The target is a DUF3024 domain-containing protein from Intrasporangiaceae, and the sequence used here may be just one domain of it. The binding site combines a β-strand near the N-terminus, a helix near the C-terminus and the loops around them.

Target sequence: MGGRSVTVCETRAPWNGEGSWTHQPIAQLRYQPDEGRWTLHWADRNSRWHEYHEGGIFTGSAAELLAELEEDPTSIFWG

The binder is a nanobody (VHH), starting from this sequence: QVQLVESGGGLVQAGGSLRLSCAASGFTDDPLGTYWYRQAPGKEREWVAAIYISGGYTRYADSVKGRFTISRDNAKNTVYLQMNSLKPEDTAVYYCNVLANADDLLIFRYWGQGTQVTVSA

Predicted structure:
């Protein structure tokens, strides 16, 4: 594994071609080397990270957590 | 530059079929996963189906399971959504999105523009 954290950002094209692309952090995967697994984190409105425990899948492989993020069963990531 | 283009939408009678395409270009690596969402007028966007490159598997929302099939043509860098036994409640704008690495520590989420599917009774 490379670094200890991987950040997932929503990308948005500039309105009507004007301005710059934006990248909003919405989730973070963190590798736990002692346990050999990842945890998933969400950002509150003050840009502080909190560990995700609300869904049925909240730790595991990076692939499993990316699936949980996109399916978003608790609506905590995408609302 | 990165682009996602949906196509294949249209008008179909209930019980009919459509195949949607999500063509991806401008990515340096294969996407980590490709997902279909839909949004009906006055409703929240909902996840429909996913295909994950790492693990090689597919997943479906309960409302479409058994009727919709997601697949990928690696040679064309295109993901398909085969929609069979369509119902009026499947009427929506369908969007694809992908998760792809920007670097070792960043994943970016990209959206297409959407394609309209209308199922008449």
């Amino acid at each position: 594994m490379g670094g200890r954290s991987v950040t997932v950002c929503e990308t948005r094209a500039p309105w009507n071609g004007e301005g710059s692309w934006t990248h909003q952090p919405i989730a973070q995967l963190r590798y736990q080397p002692d346990e050999g697994r990842w945890t998933l984190h969400w950002a509150d409105r003050n840009s502080r990270w909190h560990e995700y425990h609300e869904g049925g899948i909240f730790t595991g492989s990076a692939a499993e957590l990316l699936a949980e993020l996109e399916e978003d069963p608790t609506s905590i990531f995408w609302g | 530059q990165v682009q996602l283009v949906e196509s294949g939408g249209g008008l179909v009678q209930a019980g009919g079929s459509l195949r949607l395409s999500c063509a991806a270009s401008g990515f340096t690596d294969d996407p980590l996963g490709t997902y279909w969402y839909r949004q009906a007028p006055g409703k929240e966007r909902e996840w429909v189906a996913a295909i994950y490159i790492s693990g090689g598997y597919t997943r479906y929302a309960d409302s479409v399971k058994g009727r919709f099939t997601i697949s990928r043509d690696n040679a064309k860098n295109t993901v398909y959504l085969q929609m069979n036994s369509l119902k009026p409640e499947d009427t929506a704008v369908y969007y694809c999105n992908v998760l792809a690495n920007a670097d070792d520590l960043l994943i970016f989420r990209y959206w297409g523009q959407g394609t309209q599917v209308t199922v008449s009774a």

Both chains are numbered sequentially, without an antibody numbering scheme. All structures are models, and every effect on binding is computed rather than measured.

In the starting design, the binder's CDR3 pairs with the target strand through backbone hydrogen bonds to T7, C9 and T11. Side chains from all three CDRs and the framework face the target helix at L66, A67, E70 and E71. Each mutant is built on the baseline, the best design up to that point, and compared with it.

The first mutant combines L99F, I107N and R109K in CDR3, and predicted binding is sharply reduced. It cannot be placed reliably on the target, so only the old contacts offer clues. L99 lies against the target's L66 and E70, I107 against V6, V8 and L66, and R109 forms salt bridges with E10 and E70. A polar asparagine in the hydrophobic patch around I107 is a plausible cause, though the mutations are not separated.

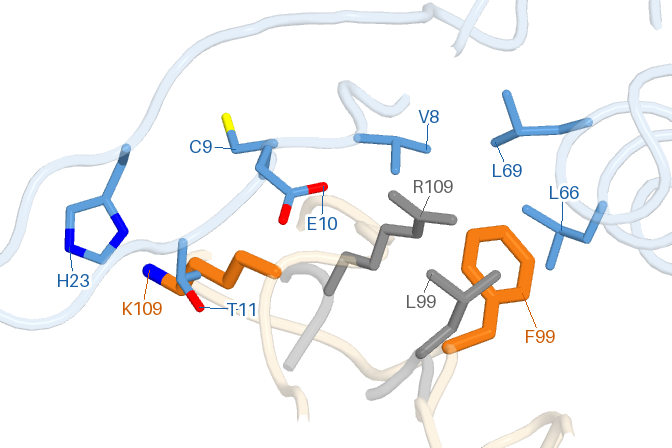
R109K and L99F laid onto the baseline pose near target C9, E10 and L66, with old side chains gray, new ones orange and target residues blue. Here and below, any dashes link polar atoms that lie close in one sampled model; a bond that most other predictions lack is treated as absent in the text.

With R59N in CDR2 and L99Y and Y110D in CDR3, the design ranks far worse. Again the model settles on no clear binding mode. Asparagine cannot keep R59's salt bridge to the target's E71, and aspartate removes the ring that rests on T11 while adding negative charge near an acidic site. Either could matter, as could the larger residue at 99.

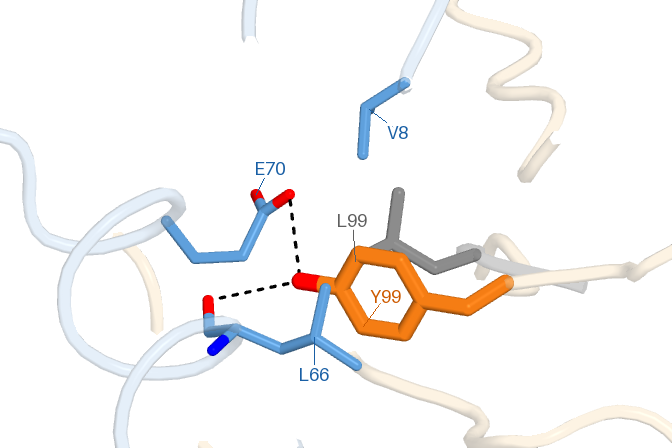
L99Y with target V8, L66 and E70.

L32Y in CDR1, with L105Y and F108Y in CDR3, improves predicted binding. Y32 sits against the target's L66, which leucine only grazed. Y105 keeps the backbone bond to T7, and Y108 covers C9, T11 and H23 as phenylalanine did. Fuller coverage of L66 may help, but no one tyrosine can be credited. All three enter the baseline.

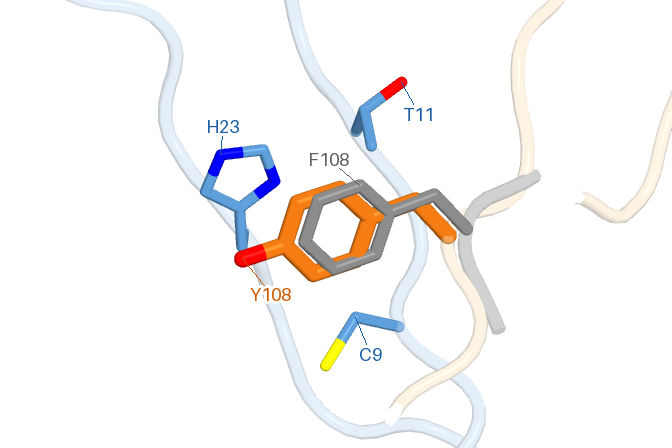
F108Y with target C9, T11 and H23.

Pairing L106N with Y108V in CDR3 leaves the design ranking far worse, without a trustworthy pose. In the baseline, L106 leans on the target's T7 and Y108 spans C9, T11 and H23. A polar amide and a short valine probably cover too little of this strand surface.

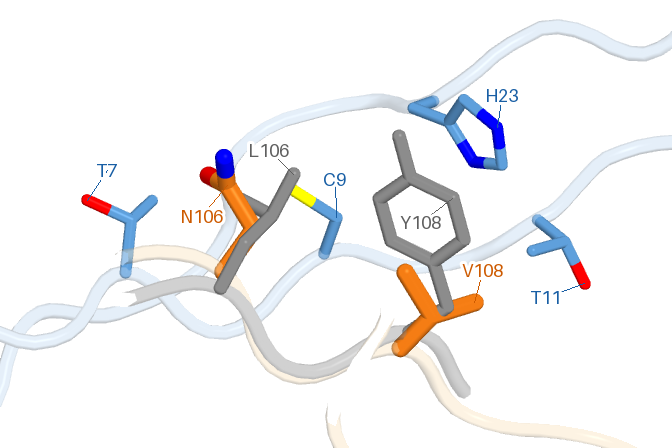
Y108V and L106N with target T7, C9, T11 and H23.

R59Y alone reduces predicted binding. The salt bridge to the target's E71 disappears, tyrosine finds no lasting contact in its place, and framework W47 also loses touch with E71. This suggests that a positive charge suits this CDR2 position.

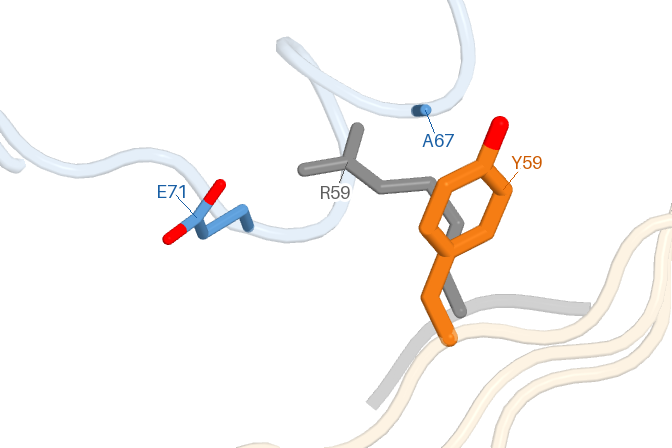
R59Y with target A67 and E71.

The CDR3 mutations L99W and R109A together rank better. Tryptophan keeps leucine's contacts with the target's L66 and E70 and extends to L69 and W78. Alanine gives up the salt bridges to E10 and E70 but retains backbone pairing with C9 and T11 and contact with W78. Removing the long arginine may make room for the indole.

The surroundings shift too: binder V2 and E44 gain hydrogen bonds to the target's W21 and S75, while Y37 and W111 lose those to the side chains of E70 and E10. Binder R45 comes close to the like-charged R12. Both mutations are carried forward.

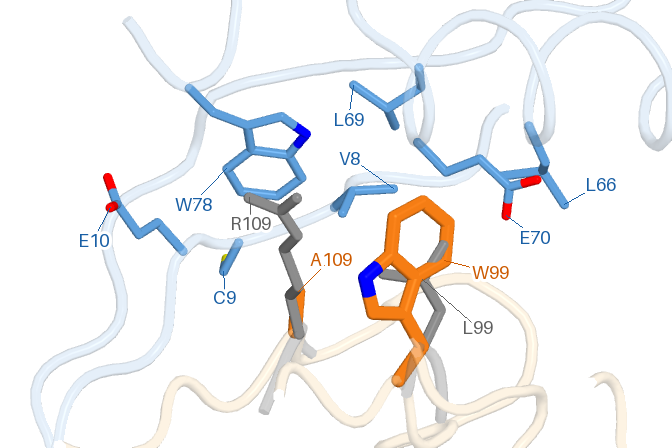
R109A and L99W with target E10, L66, L69, E70 and W78.

Predicted binding is reduced when W99L and Y108F restore two starting residues. Leucine no longer reaches the target's L69 or W78, and binder V2 loses W21, although Y52 and I107 pick up helix contacts. Since F108 touches the same residues as tyrosine, the smaller side chain at 99 is the likelier cause.

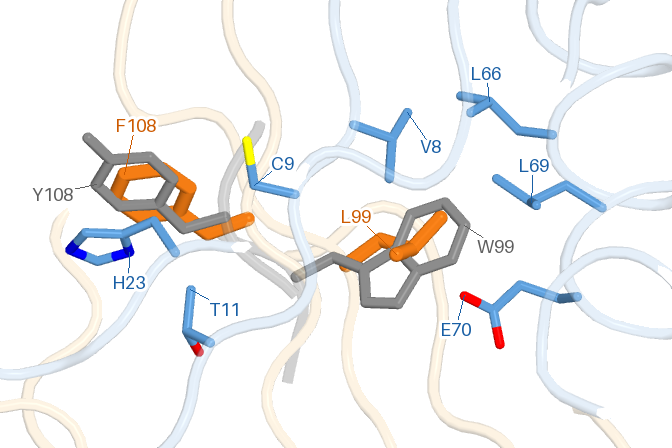
W99L and Y108F with target C9, T11, H23, L66, L69 and E70.

A mutant carrying R59Y and Y105G ranks far worse, and its position on the target is uncertain. In this baseline R59 forms salt bridges with both E70 and E71, which tyrosine cannot do. Glycine removes the ring lying against the target's R4 and may loosen the CDR3 backbone where it pairs with T7.

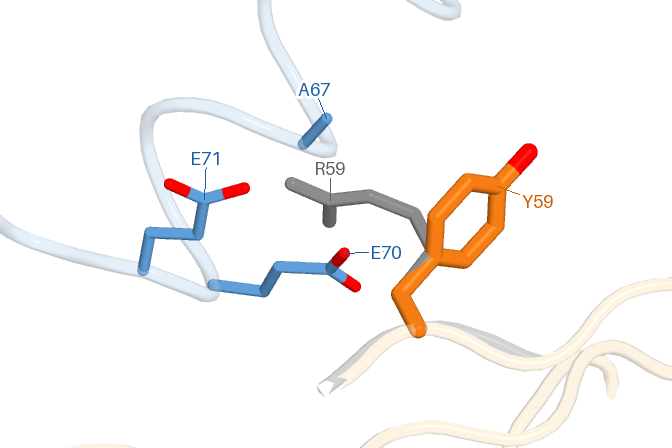
R59Y laid onto the baseline pose, with target A67, E70 and E71.

G55D in CDR2 leaves predicted binding essentially unchanged. Neither residue makes a persistent contact with the target, which probably explains why the charge is tolerated. Binder Y32 slips off L66 without an evident cost. The baseline keeps glycine.

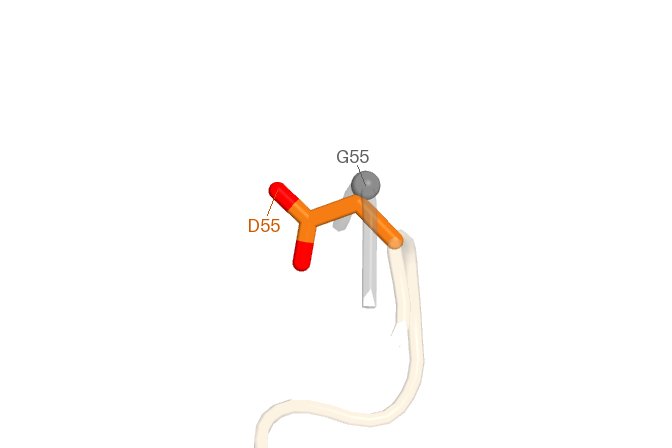
G55D, with no target residue close enough to be drawn.

W99R with L106I brings a large reduction in predicted binding. Arginine only brushes the target's E70 and W78 and leaves L66 and L69, so its charge appears to be a poor substitute for the indole's broad surface. I106 meets T7 and C9 only lightly, and the binder's Y32 and E44 also lose contacts.

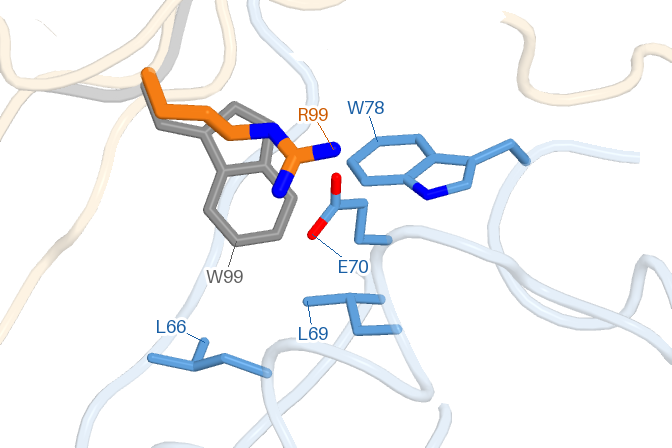
W99R with target L66, L69, E70 and W78.

Y52N in CDR2 and Y110E in CDR3 rank far worse, yielding no dependable model of the complex. Baseline Y52 touches and hydrogen-bonds to the target's E70, while Y110 rests on T11 and W21. Both rings are lost at once. As with Y110D, an acid at 110 accompanies a large drop, but neither is tested alone.

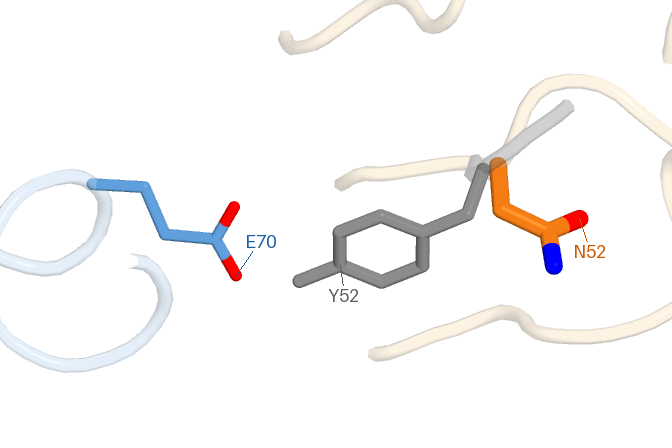
Y52N laid onto the baseline pose, with target E70.

Predicted binding is improved by A50S and R59K, both in CDR2. Alanine hardly reaches the target's E70, whereas serine donates a hydrogen bond to it. Lysine preserves the salt bridges to E70 and E71. The added bond is a reasonable explanation, though lysine may contribute. Y32 loses its L66 contact, and both mutations join the baseline.

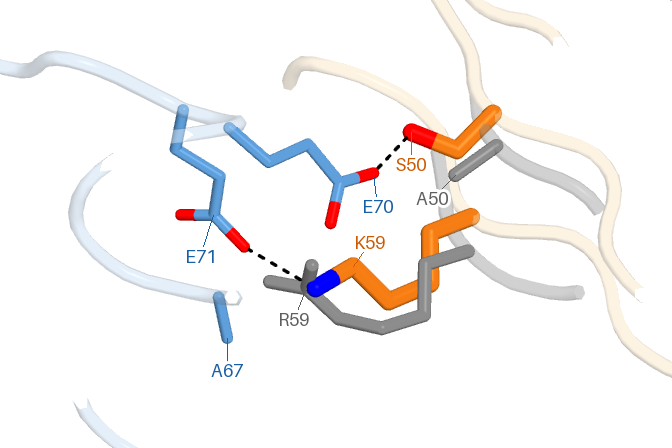
R59K and A50S with target A67, E70 and E71.

Combining Y32L, W99R and L106I gives a design that ranks worse. Position 32 has no stable contact before or after. R99 keeps the target's W78 but loses L66, L69 and E70, and I106 again only skims the strand. New hydrogen bonds from binder A109 and W111 appear not to offset this, and W111 loses its backbone pairing with T11.

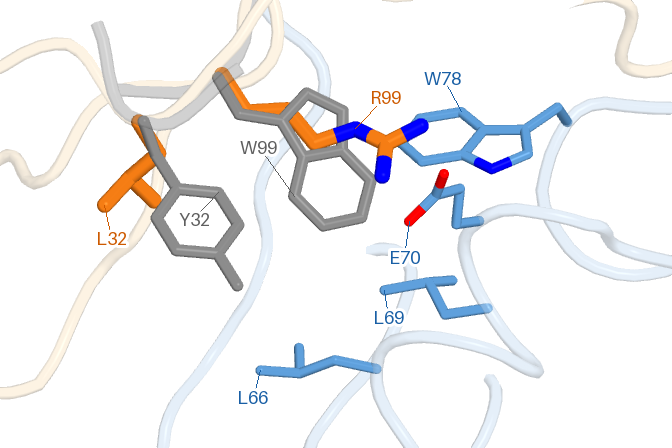
W99R and Y32L with target L66, L69, E70 and W78.

With Y105W, the ranking is about the same. Tryptophan adds contact with the target's R4 and V6 while keeping the backbone bond to T7. Extra surface at this end of CDR3 seems to earn little, and tyrosine stays.

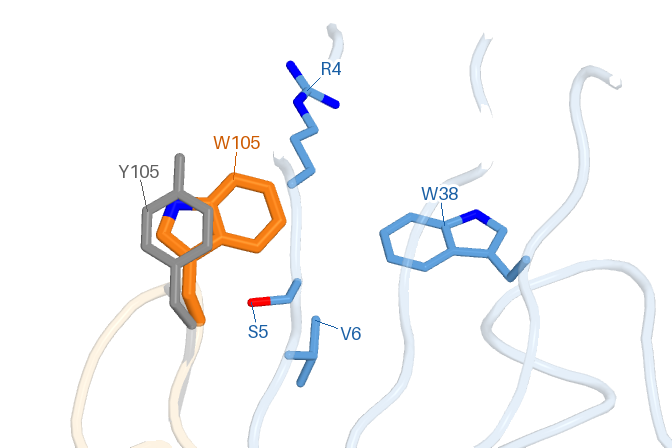
Y105W with target R4, S5, V6 and W38.

The single CDR1 mutation Y35R improves predicted binding. Arginine lies against the target's E70 as tyrosine did and adds a salt bridge, which suits a carboxylate enclosed by the binder. Framework R45 also gains a salt bridge to E10 and a hydrogen bond to the W78 backbone, and Y32 returns to L66, while V2 loses its hydrogen bond to W21. The benefit may therefore include a small repositioning. R35 is carried forward.

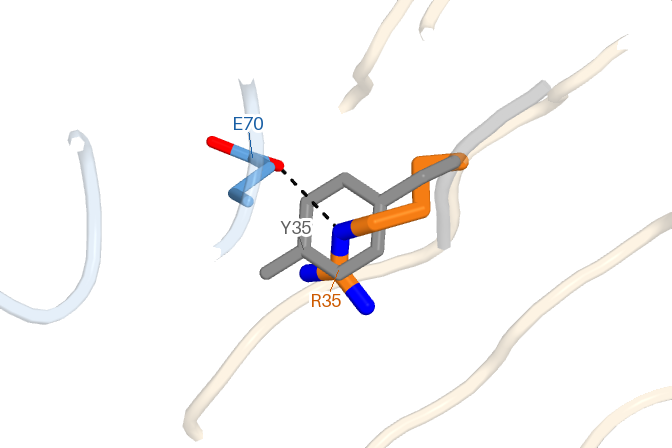
Y35R with target E70.

G55S together with W99R ranks far worse, with no convincing placement on the target. Position 55 lies outside the interface and has already tolerated aspartate. Suspicion therefore falls on removing the tryptophan from the target's L66, L69, E70 and W78.

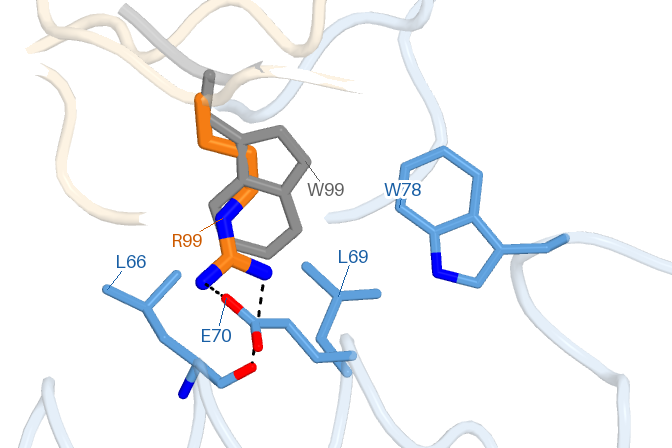
W99R with target L66, L69, E70 and W78.

Y105R and Y110F in CDR3 make no appreciable change to predicted binding. R105 loses contact with the target's R4 but holds the backbone bond to T7. F110 still covers T11 and W21, suggesting that the hydroxyl is dispensable. Neither mutation is kept.

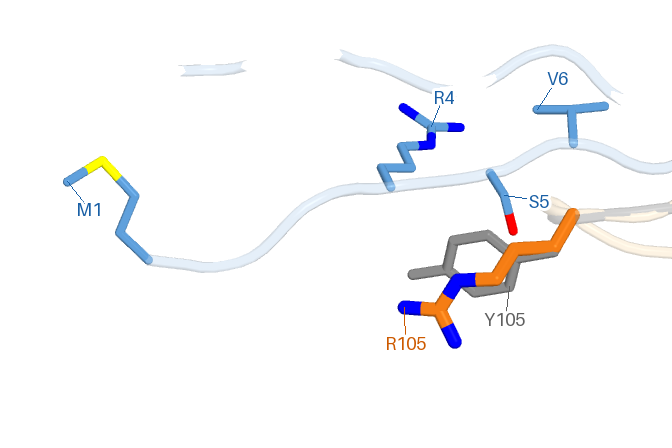
Y105R with target M1, R4, S5 and V6.

For R35Y with Y105I, predicted binding is reduced. Y35 offers the target's E70 a hydrogen bond in place of the salt bridge. Binder R45 loses its bonds to E10 and W78 and Y32 leaves L66, largely reversing the changes seen with Y35R. I105 loses R4 but stays paired with T7. Given the earlier tolerance at 105, position 35 probably explains most of the drop.

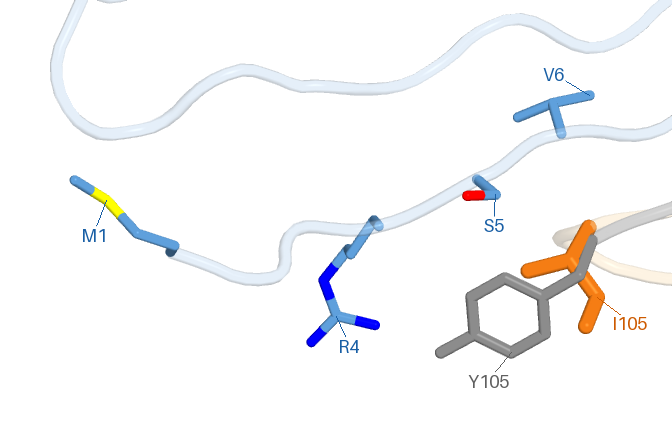
Y105I with target M1, R4, S5 and V6.

The best design carries L32Y, Y35R, A50S, R59K, L99W, L105Y, F108Y and R109A. It ranks far better than the start, and its interface is predicted with confidence.

Final sequence: QVQLVESGGGLVQAGGSLRLSCAASGFTDDPYGTRWYRQAPGKEREWVASIYISGGYTKYADSVKGRFTISRDNAKNTVYLQMNSLKPEDTAVYYCNVWANADDYLIYAYWGQGTQVTVSA

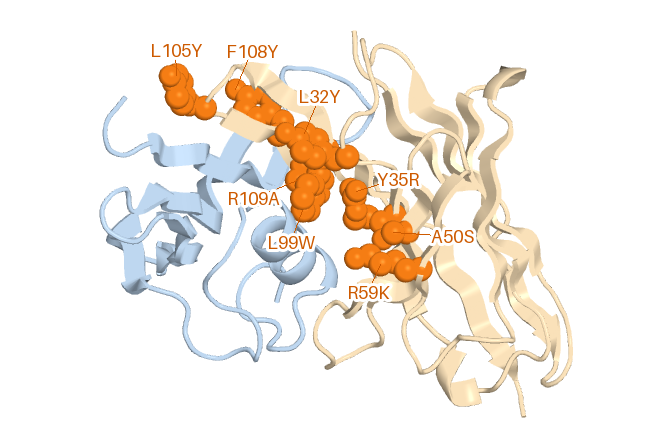
The final complex, with the target pale blue, the binder pale orange and side chains that differ from the start as orange spheres.

The predictions favor a binder whose CDR3 backbone pairs with the target's T7, C9 and T11. Along that strand, the favored designs keep hydrophobic L106 and I107 and aromatic rings at 108 and 110. Tryptophan at 99, paired with alanine at 109, covers the target's L66, L69, E70 and W78. The acidic helix favors positive charge at binder positions 35 and 59, with S50 and Y52 donating hydrogen bonds to E70. Position 55 appears permissive, and 105 accepts several large side chains.

The predictions argue against neutral residues at 59 and against returning 35 to tyrosine. From combined mutations only, they also discourage arginine or leucine in place of W99, asparagine at 52, 106 or 107, isoleucine at 106, valine at 108, glycine at 105 and acids at 110.